# Designing a nanobody against a DUF1653 protein

The target is a bacterial DUF1653 domain-containing protein.

Target sequence: MTDVHPGRYRHFKGNDYEVILVARDTETEQPVVVYQALYGERGHWVRSLADFTARVSRDGYDGPRFVRMD

Starting nanobody, numbered sequentially along the chain: EVQLLESGGGEVQPGGSLRLSCAASGFTFSSNPMSWYRQAPGKQREWVSTIFYDGVTNYAESVKGRFTISRDNAKNTLYLQMSSLRAEDTAVYYCATYLPTNDDRPDDNGEPYWGQGTLVTVKP

In silico complex, binder last:
Amino acid sequence: MTDVHPGRYRHFKGNDYEVILVARDTETEQPVVVYQALYGERGHWVRSLADFTARVSRDGYDGPRFVRMD
Amino acid sequence: EVQLLESGGGEVQPGGSLRLSCAASGFTFSSNPMSWYRQAPGKQREWVSTIFYDGVTNYAESVKGRFTISRDNAKNTLYLQMSSLRAEDTAVYYCATYLPTNDDRPDDNGEPYWGQGTLVTVKP
């Protein structure tokens, strides 16, 4: 698994997010990424670390779901 | 209604150049990523390049150094400058965009909106 560090990330659809921290889910004990949208209502979201760092193969795109921007 | 209309395709010799355009309407062009995809006969559609709202660009490895994506927000137009063209670049080229929903949810859902395509043929 790839480590995720705080900072700015871009989803493959072009929207930007700030990763705040990685926590552990109390019930599953799996790591989760806590991040905030940098657009729209600027909501806070969580996603499993595994899912955050996964590749996407969709509509001809084949690459990371999120890319670190800085 | 979202509309994407490609133009500028045609026949060229190997090593030649061609510039594609995509006229866009029905959405806020300057706020959204714009992409080029292509589909060669008998193959699956493949991503070529994206330009994001902030001007950051990304390219598929097969076209790096030969293709340049750009946009003119005043004219709502996306461009692809193609040079050093090769036979394997023969394809129908599509412009595409993902449009955000009414929220900020970071899901993978949604198919992009596609144009109708413009044919580029690189002669052998």
């Amino acid at each position: 698994m790839t480590d995720v560090h705080p900072g700015r990330y871009r989803h493959f659809k072009g929207n930007d997010y700030e990763v705040i921290l990685v926590a552990r889910d109390t019930e599953t004990e799996q790591p989760v990424v806590v991040y905030q949208a940098l657009y729209g209502e600027r909501g806070h979201w969580v996603r499993s670390l595994a899912d955050f760092t996964a590749r996407v193969s969709r509509d001809g795109y084949d690459g990371p779901r999120f890319v670190r921007m800085d | 209604e979202v509309q994407l209309l490609e133009s500028g395709g045609g026949e060229v010799q190997p090593g030649g150049s061609l510039r594609l355009s995509c006229a866009a309407s029905g959405f806020t062009f300057s706020s959204n990523p714009m992409s080029w995809y292509r589909q060669a006969p008998g193959k699956q559609r493949e991503w070529v390049s994206t330009i994001f709202y902030d001007g950051v660009t990304n390219y598929a490895e097969s076209v790096k150094g030969r293709f340049t994506i750009s946009r003119d927000n005043a004219k709502n137009t996306l461009y692809l400058q193609m040079s050093s063209l090769r036979a394997e670049d023969t394809a129908v080229y599509y412009c595409a965009t993902y449009l955000p929903t009414n929220d900020d949810r970071p899901d993978d859902n949604g198919e992009p909106y596609w144009g109708q395509g413009t044919l580029v043929t690189v002669k052998p």

Nothing here is measured: all structures and effects on binding are computed predictions.

## CDR1 and CDR2 beside the target's strands

What happens when binder Val56 is mutated to Ala? This CDR2 valine only grazes target Arg10 and Met69. The mutation is predicted to be neutral, so the starting design remains the template, the best design so far on which the next is built. Ala56 keeps a faint contact with Arg10, and the valine probably contributes little.

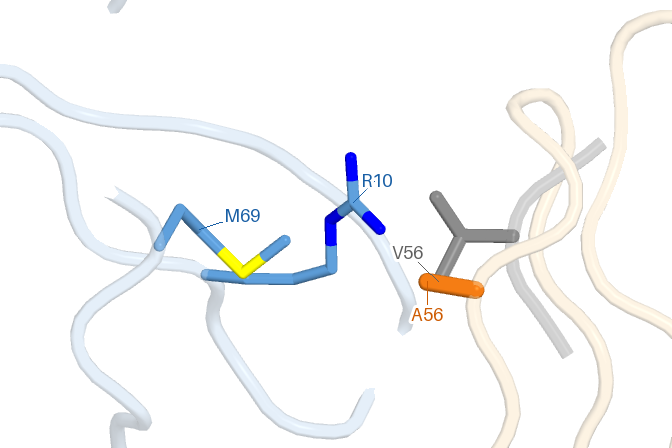
Val56 to Ala near target Arg10 and Met69, with the old side chain gray, the new one orange and target residues blue. In every panel, a dashed line is a polar contact in that particular model; the text goes by what most predictions agree on, which may be fewer bonds.

What does binder Pro33 to Ala do? The proline, in CDR1, brushes target Lys13 and Gly14. Predicted affinity increases, and Ala33 enters the template. Its own contacts are just as light, but binder Tyr98 gains a hydrogen bond to target Asp59. The benefit may be indirect, with removal of the rigid proline letting nearby residues settle.

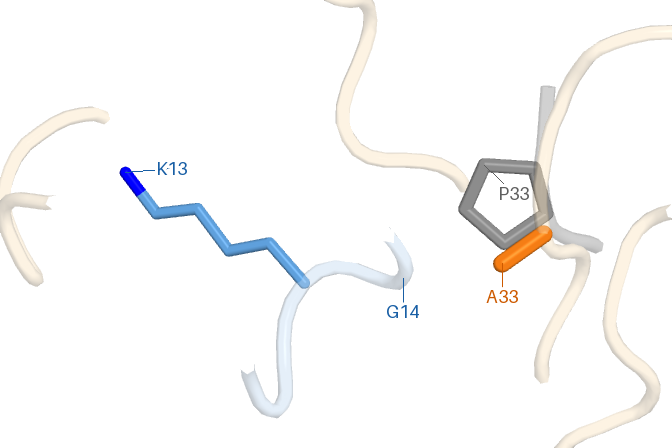
Pro33 to Ala beside target Lys13 and Gly14.

## CDR3 and the neighboring loops

How does the binder fare with Asp104 to Asn and Pro112 to Glu, both in CDR3? Asp104 lies against target Ala37, Tyr39, Glu41 and Trp45, with hydrogen bonds that include the target backbone from Glu41 to Gly43. Pro112 rests on target Asp59. The pair is predicted to destabilize the complex and is dropped.

Asn104 loses the bonds to that backbone stretch. Glu112 forms a salt bridge with target Lys13 but brings a like charge near Asp59, and binder Tyr98 loses its contacts with target Phe12 and Asp59. Either mutation could be responsible.

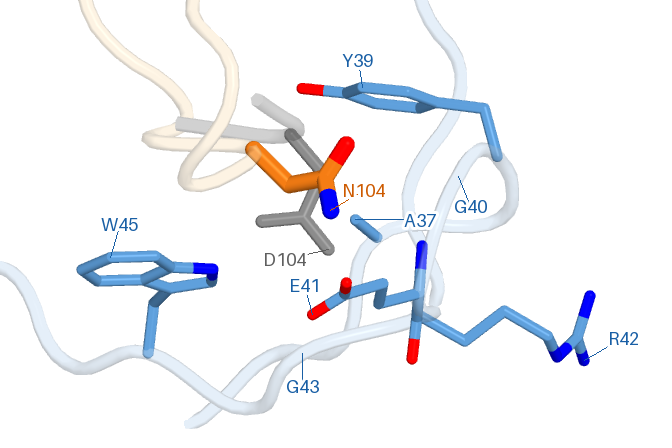
Asp104 to Asn with target Ala37, Tyr39 through Gly43, and Trp45.

What follows from binder Tyr53 to His? This CDR2 tyrosine leans on target Asp16 and hydrogen-bonds to it. Predicted affinity is essentially unchanged, and the template keeps Tyr53. The shorter histidine only skims target Arg10, Gly14 and Asp16, suggesting that the tyrosine's hydrogen bond is dispensable.

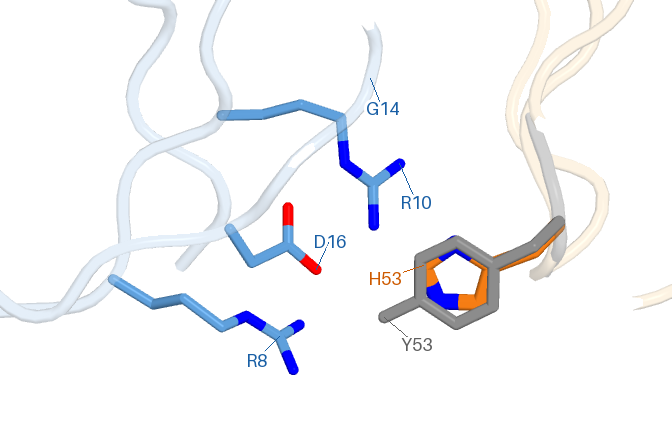
Tyr53 to His near target Arg8, Arg10, Gly14 and Asp16.

What if binder Ala33 to Arg is combined with Asp54 to Gly? Ala33 lightly contacts target Lys13 and Gly14, while Asp54, in CDR2, forms a salt bridge with target Arg10. The predicted effect is strongly negative, and neither mutation is kept. No reliable binding arrangement emerges, so new contacts cannot be assigned. Glycine cannot make the salt bridge, and a bulky, positive arginine may suit the space beside Lys13 poorly.

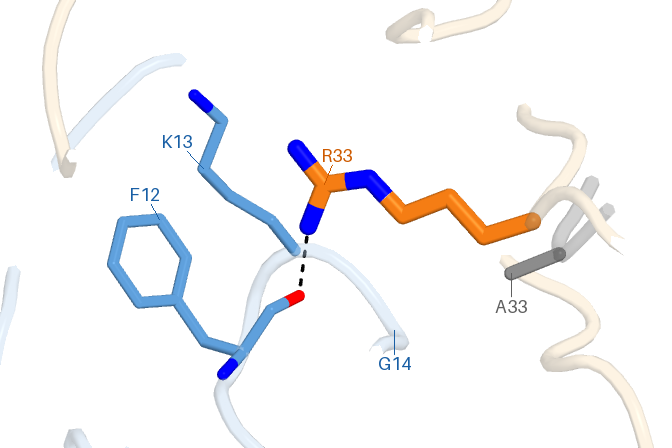
Ala33 to Arg beside target Phe12, Lys13 and Gly14.

How do binder Phe52 to Asp and Asp104 to His affect the complex? Phe52, in CDR2, lies over target Arg10 and Gly14, and Asp104 engages the target's Tyr39 to Gly43 loop and Trp45. This design is predicted to be highly deleterious, and the template stands. The binder cannot be placed with confidence. Losing an aromatic surface at 52 or fitting a ring against the loop at 104 could each be costly.

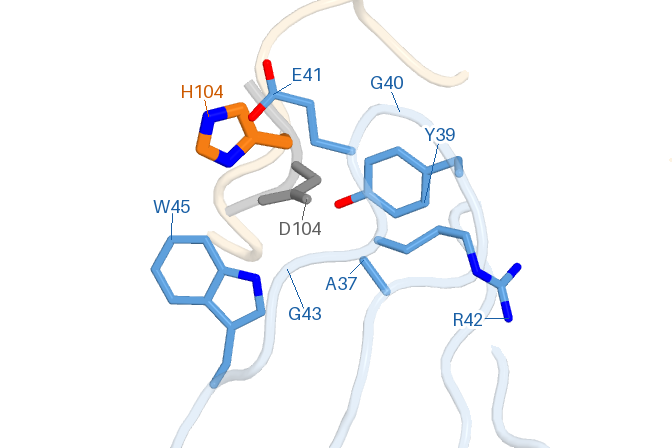
Asp104 to His with target Ala37, Tyr39 through Gly43, and Trp45.

What happens when binder Asp104 to Asn is paired with Pro112 to Asp? In the template, Asp104 holds that same target loop and Pro112 meets target Asp59. The predicted effect is neutral, so the pair is not adopted. Asn104 retains a bond to the backbone of target Gly43, and Asp112 pairs with target Lys13 while sitting near the like charge of Asp59.

This design differs from the earlier Asn104 design only in having Asp rather than Glu at 112, so the shorter acid appears easier to accommodate. Binder Tyr98 loses the same contacts in both, so that loss does not explain the difference.

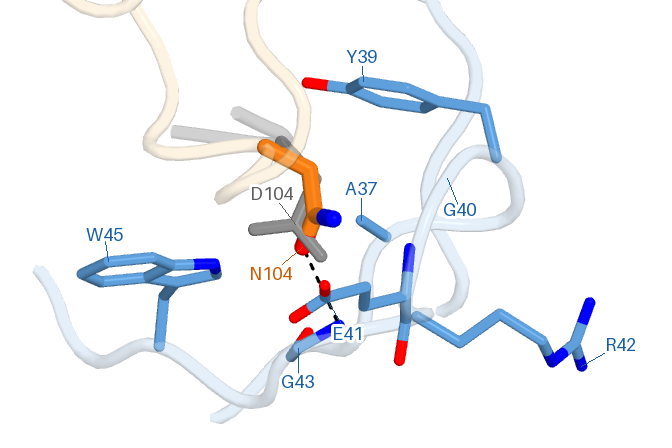
Asp104 to Asn among target Ala37, Tyr39 through Gly43, and Trp45.

## CDR3 around target Lys13, Trp45 and Asp59

What is the effect of binder Asp107 to Glu? Asp107 meets target Lys13 through a salt bridge and a backbone hydrogen bond. Predicted affinity stays about level, and the template is unchanged. Glu107 keeps only the backbone bond, which suggests that the salt bridge adds little.

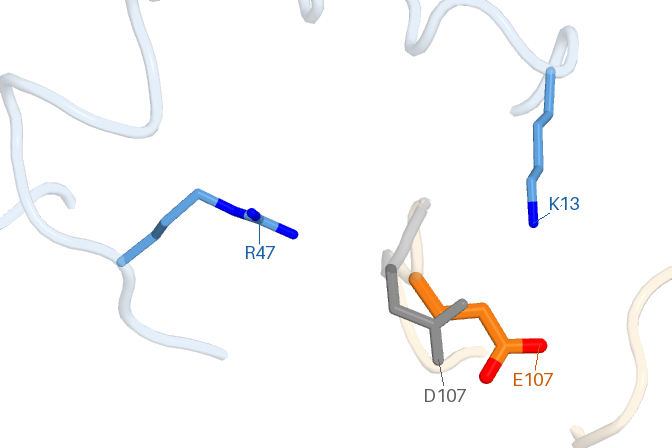
Asp107 to Glu near target Lys13 and Arg47.

What comes of binder Arg105 to Leu with Gly110 to Ala? Arg105 lies against target Trp45, while Gly110 has only glancing contact with target Lys13, Arg58 and Asp59. Together the mutations are predicted to stabilize the complex, and both join the template.

Leu105 still contacts Trp45, and Ala110 makes a backbone hydrogen bond to Lys13. Binder Asp107 gains contacts with target His11, Lys13 and Asn15, while binder Asp104 releases target Ala37 and Tyr39. Leucine suits an aromatic neighbor and alanine restricts backbone motion, so either may help reseat the loop.

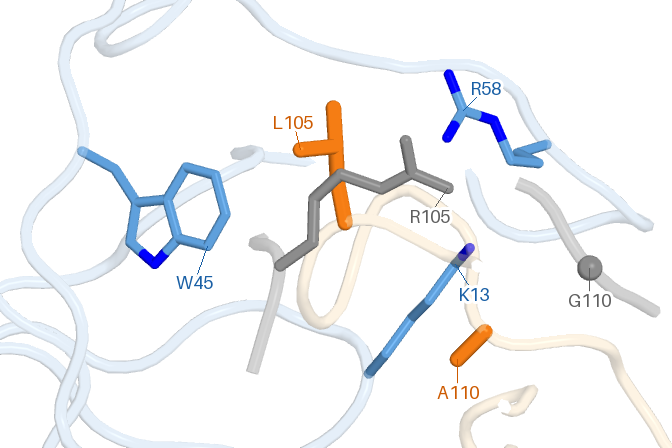
Arg105 to Leu and Gly110 to Ala with target Lys13, Trp45 and Arg58.

How does the complex respond to binder Pro112 to Arg? The proline now makes only marginal contact with target Asp59. Predicted affinity decreases sharply, and Pro112 stays. Despite its opposite charge, Arg112 forms no salt bridge with Asp59, and binder framework residue Trp114 loses its contact with that aspartate. These small changes hardly explain so large an effect, though the long side chain may disturb the base of CDR3.

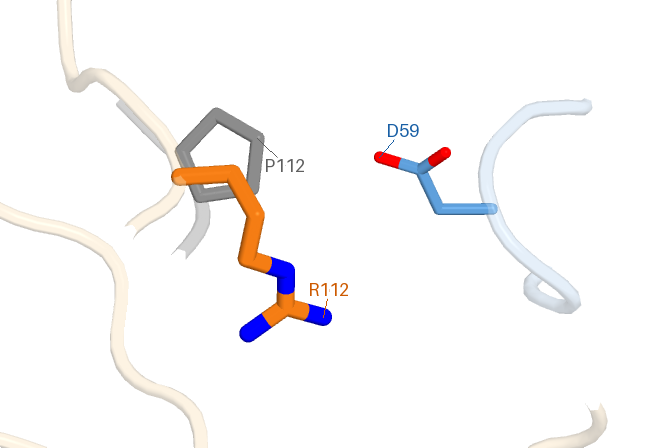
Pro112 to Arg beside target Asp59.

## Around the target's Arg10 to Gly14 segment

What do binder Tyr98 to Val and Asp108 to Asn do together? In CDR3, Tyr98 rests on target Lys13 and hydrogen-bonds to Asp59. Asp108 hydrogen-bonds to target His11 and Lys13 and forms salt bridges with Arg47 and Arg65. The pair is predicted to destabilize the complex severely and is discarded. There is no dependable structure to inspect. Valine lacks the tyrosine's reach and asparagine lacks the charge that complements the arginines, and either loss could matter.

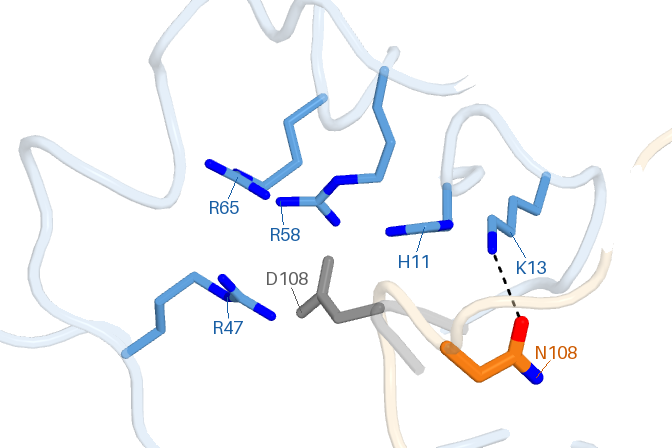
Asp108 to Asn among target His11, Lys13, Arg47, Arg58 and Arg65.

What about binder Phe52 to Trp on its own? The phenylalanine covers target Arg10 and Gly14. The mutation is predicted to be strongly deleterious, so the template retains Phe52. The model finds no convincing placement for the binder. A ring lying on glycine is close to the target backbone, which may leave no room for the larger indole.

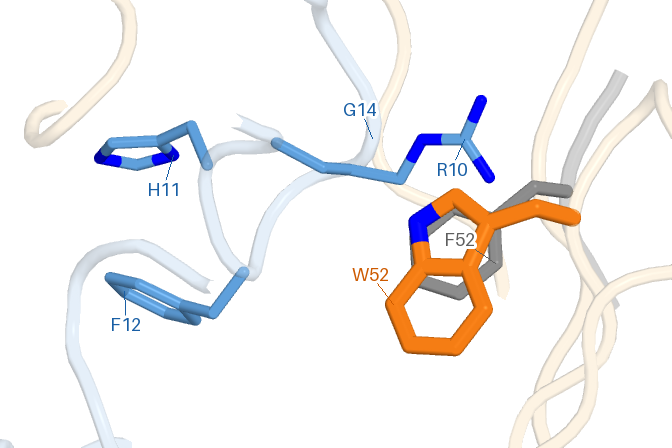
Phe52 to Trp near target Arg10, His11, Phe12 and Gly14.

## The middle of CDR3 and its surroundings

What does binder Asp104 to Asn do alone? In the current template, Asp104 has no consistent target contact. The predicted effect is positive, and Asn104 is carried forward. It rests against target Glu41 and hydrogen-bonds to its backbone, where a neutral amide is plausibly more welcome than another acid. The earlier Asn104 designs have a different CDR3 and a second mutation, so the benefit may depend on context.

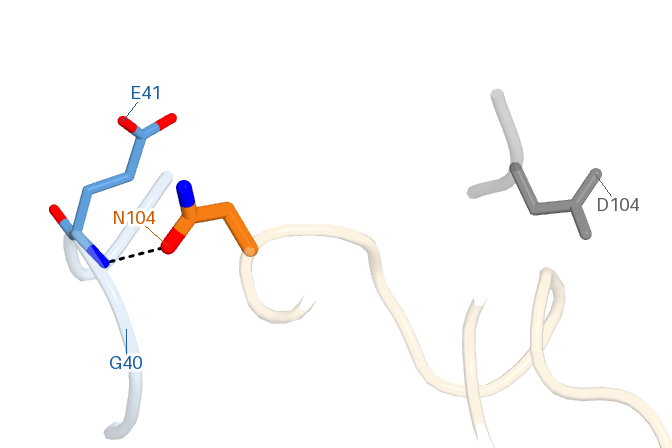
Asp104 to Asn near target Gly40 and Glu41, with the old binder laid onto the new pose.

How does a design with binder Asn104 to Ser and Leu105 to Lys fare? Asn104 contacts target Glu41, and Leu105 now makes a backbone hydrogen bond to target Tyr39. Predicted affinity decreases, and the template is retained.

Ser104 hydrogen-bonds to target Tyr39, Glu41, Arg42 and Trp45, and Lys105 lies on Trp45. Elsewhere, binder Tyr53, Tyr98 and Asp107 lose packing against target Asp16, Phe12 and His11, respectively. A closer grip on one loop may come at the expense of the wider fit.

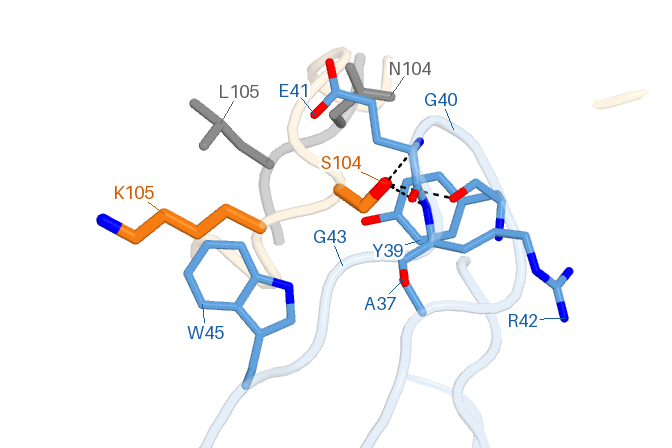
Asn104 to Ser and Leu105 to Lys with target Ala37, Tyr39 through Gly43, and Trp45.

What happens with binder Asn104 to Tyr and Asp107 to Phe? Asn104 touches target Glu41, while Asp107 nestles among target His11, Lys13, Asn15 and Tyr17 in a web of hydrogen bonds. A large negative effect is predicted, and both mutations are left behind. Tyr104 scarcely reaches target Trp45, and Phe107 contacts Lys13 and Asn15 without the hydrogen bonds. Binder Leu105 also loses its bond to target Tyr39. One or both rings probably keep the loop from seating closely.

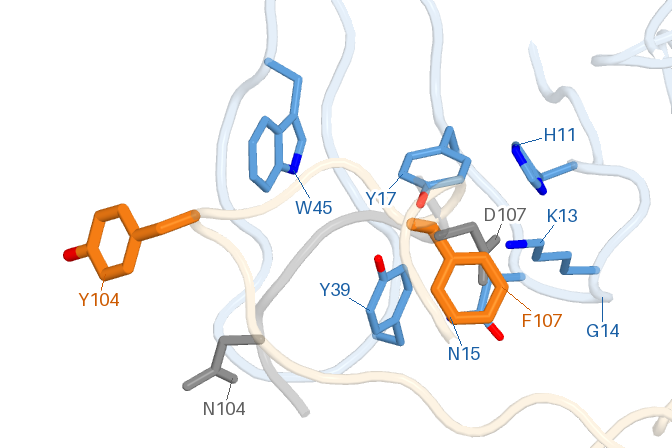
Asp107 to Phe and Asn104 to Tyr with target His11, Lys13, Asn15, Tyr17, Tyr39 and Trp45.

What results from lengthening two binder acids, Asp54 to Glu and Asp108 to Glu? Asp54 pairs with target Arg10, and Asp108 with target Arg47 and Arg65. Predicted affinity decreases greatly, so both aspartates remain. Glu54 preserves its salt bridge, while Glu108 contacts target His11 and bridges to Arg47 but no longer to Arg65. Binder Tyr53 also loses packing against target Asp16. Length seems to matter as well as charge, although neither position is tested alone.

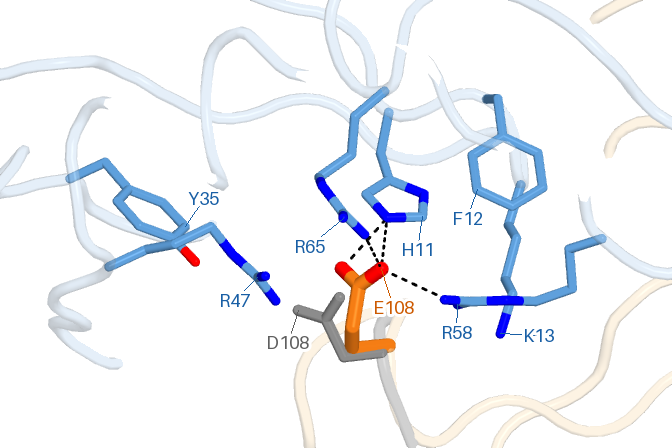
Asp108 to Glu with nearby target residues including His11, Arg47 and Arg65.

What do binder Pro100 to Leu and Asp107 to Ala bring? Pro100, in CDR3, has no lasting target contact, and Asp107 engages target His11, Lys13, Asn15 and Tyr17. The pair is predicted to be beneficial, and this design becomes the template.

Leu100 reaches target Tyr39. Ala107 fits against His11, Asn15 and Tyr17, with backbone hydrogen bonds to Tyr17 and Tyr39. The gain may reflect new hydrophobic contact, removal of a charge from a snug site, or both.

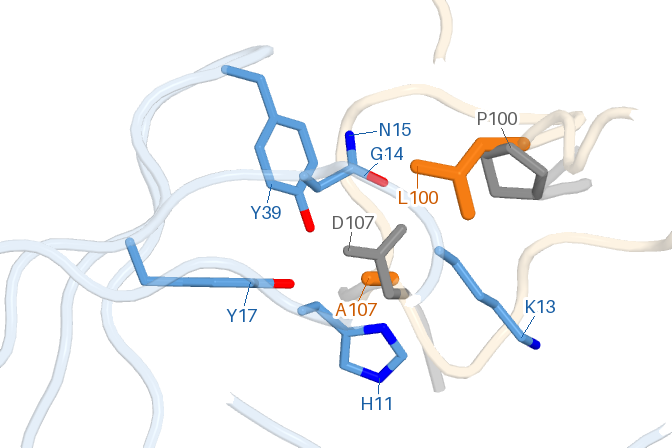
Asp107 to Ala and Pro100 to Leu with target His11, Lys13, Asn15, Tyr17 and Tyr39.

## The whole interface

This last template is the best design overall, with a large increase in predicted affinity over the start and a confidently modelled interface. It carries Pro33 to Ala, Pro100 to Leu, Asp104 to Asn, Arg105 to Leu, Asp107 to Ala and Gly110 to Ala.

Final sequence: EVQLLESGGGEVQPGGSLRLSCAASGFTFSSNAMSWYRQAPGKQREWVSTIFYDGVTNYAESVKGRFTISRDNAKNTLYLQMSSLRAEDTAVYYCATYLLTNDNLPADNAEPYWGQGTLVTVKP

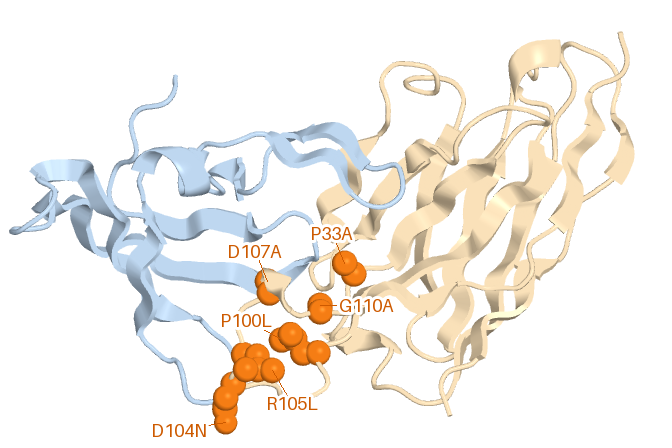
The final complex, with the target pale blue, the binder pale orange and side chains that differ from the start as orange spheres.

The predictions favor short acids facing the target's arginines: binder Asp54 at Arg10, and binder Asp108 at Arg47 and Arg65. They also favor keeping binder Phe52 over target Arg10 and Gly14, and binder Tyr98 against target Phe12, Lys13 and Asp59. Of these positions, only 52 is tested alone. The binder's framework residues Tyr37, Arg45, Trp47 and Trp114, never mutated, hold the target's Asp59 to Tyr61 stretch.

In the binder's loops, the favored pattern is alanine at 33, 107 and 110, leucine at 100 and 105, and a neutral amide at 104. Only the gains at 33 and 104 are isolated. Much of CDR3's grip comes through backbone hydrogen bonds, so side chains that let it lie close appear useful. Binder positions 53 and 56 each tolerate the smaller residue tried.

The predictions argue against Trp at binder position 52 and Arg at 112. On the weaker evidence of paired mutations, they also discourage bulky residues at 33, 104 and 107, and removing or lengthening the acids at 54 and 108.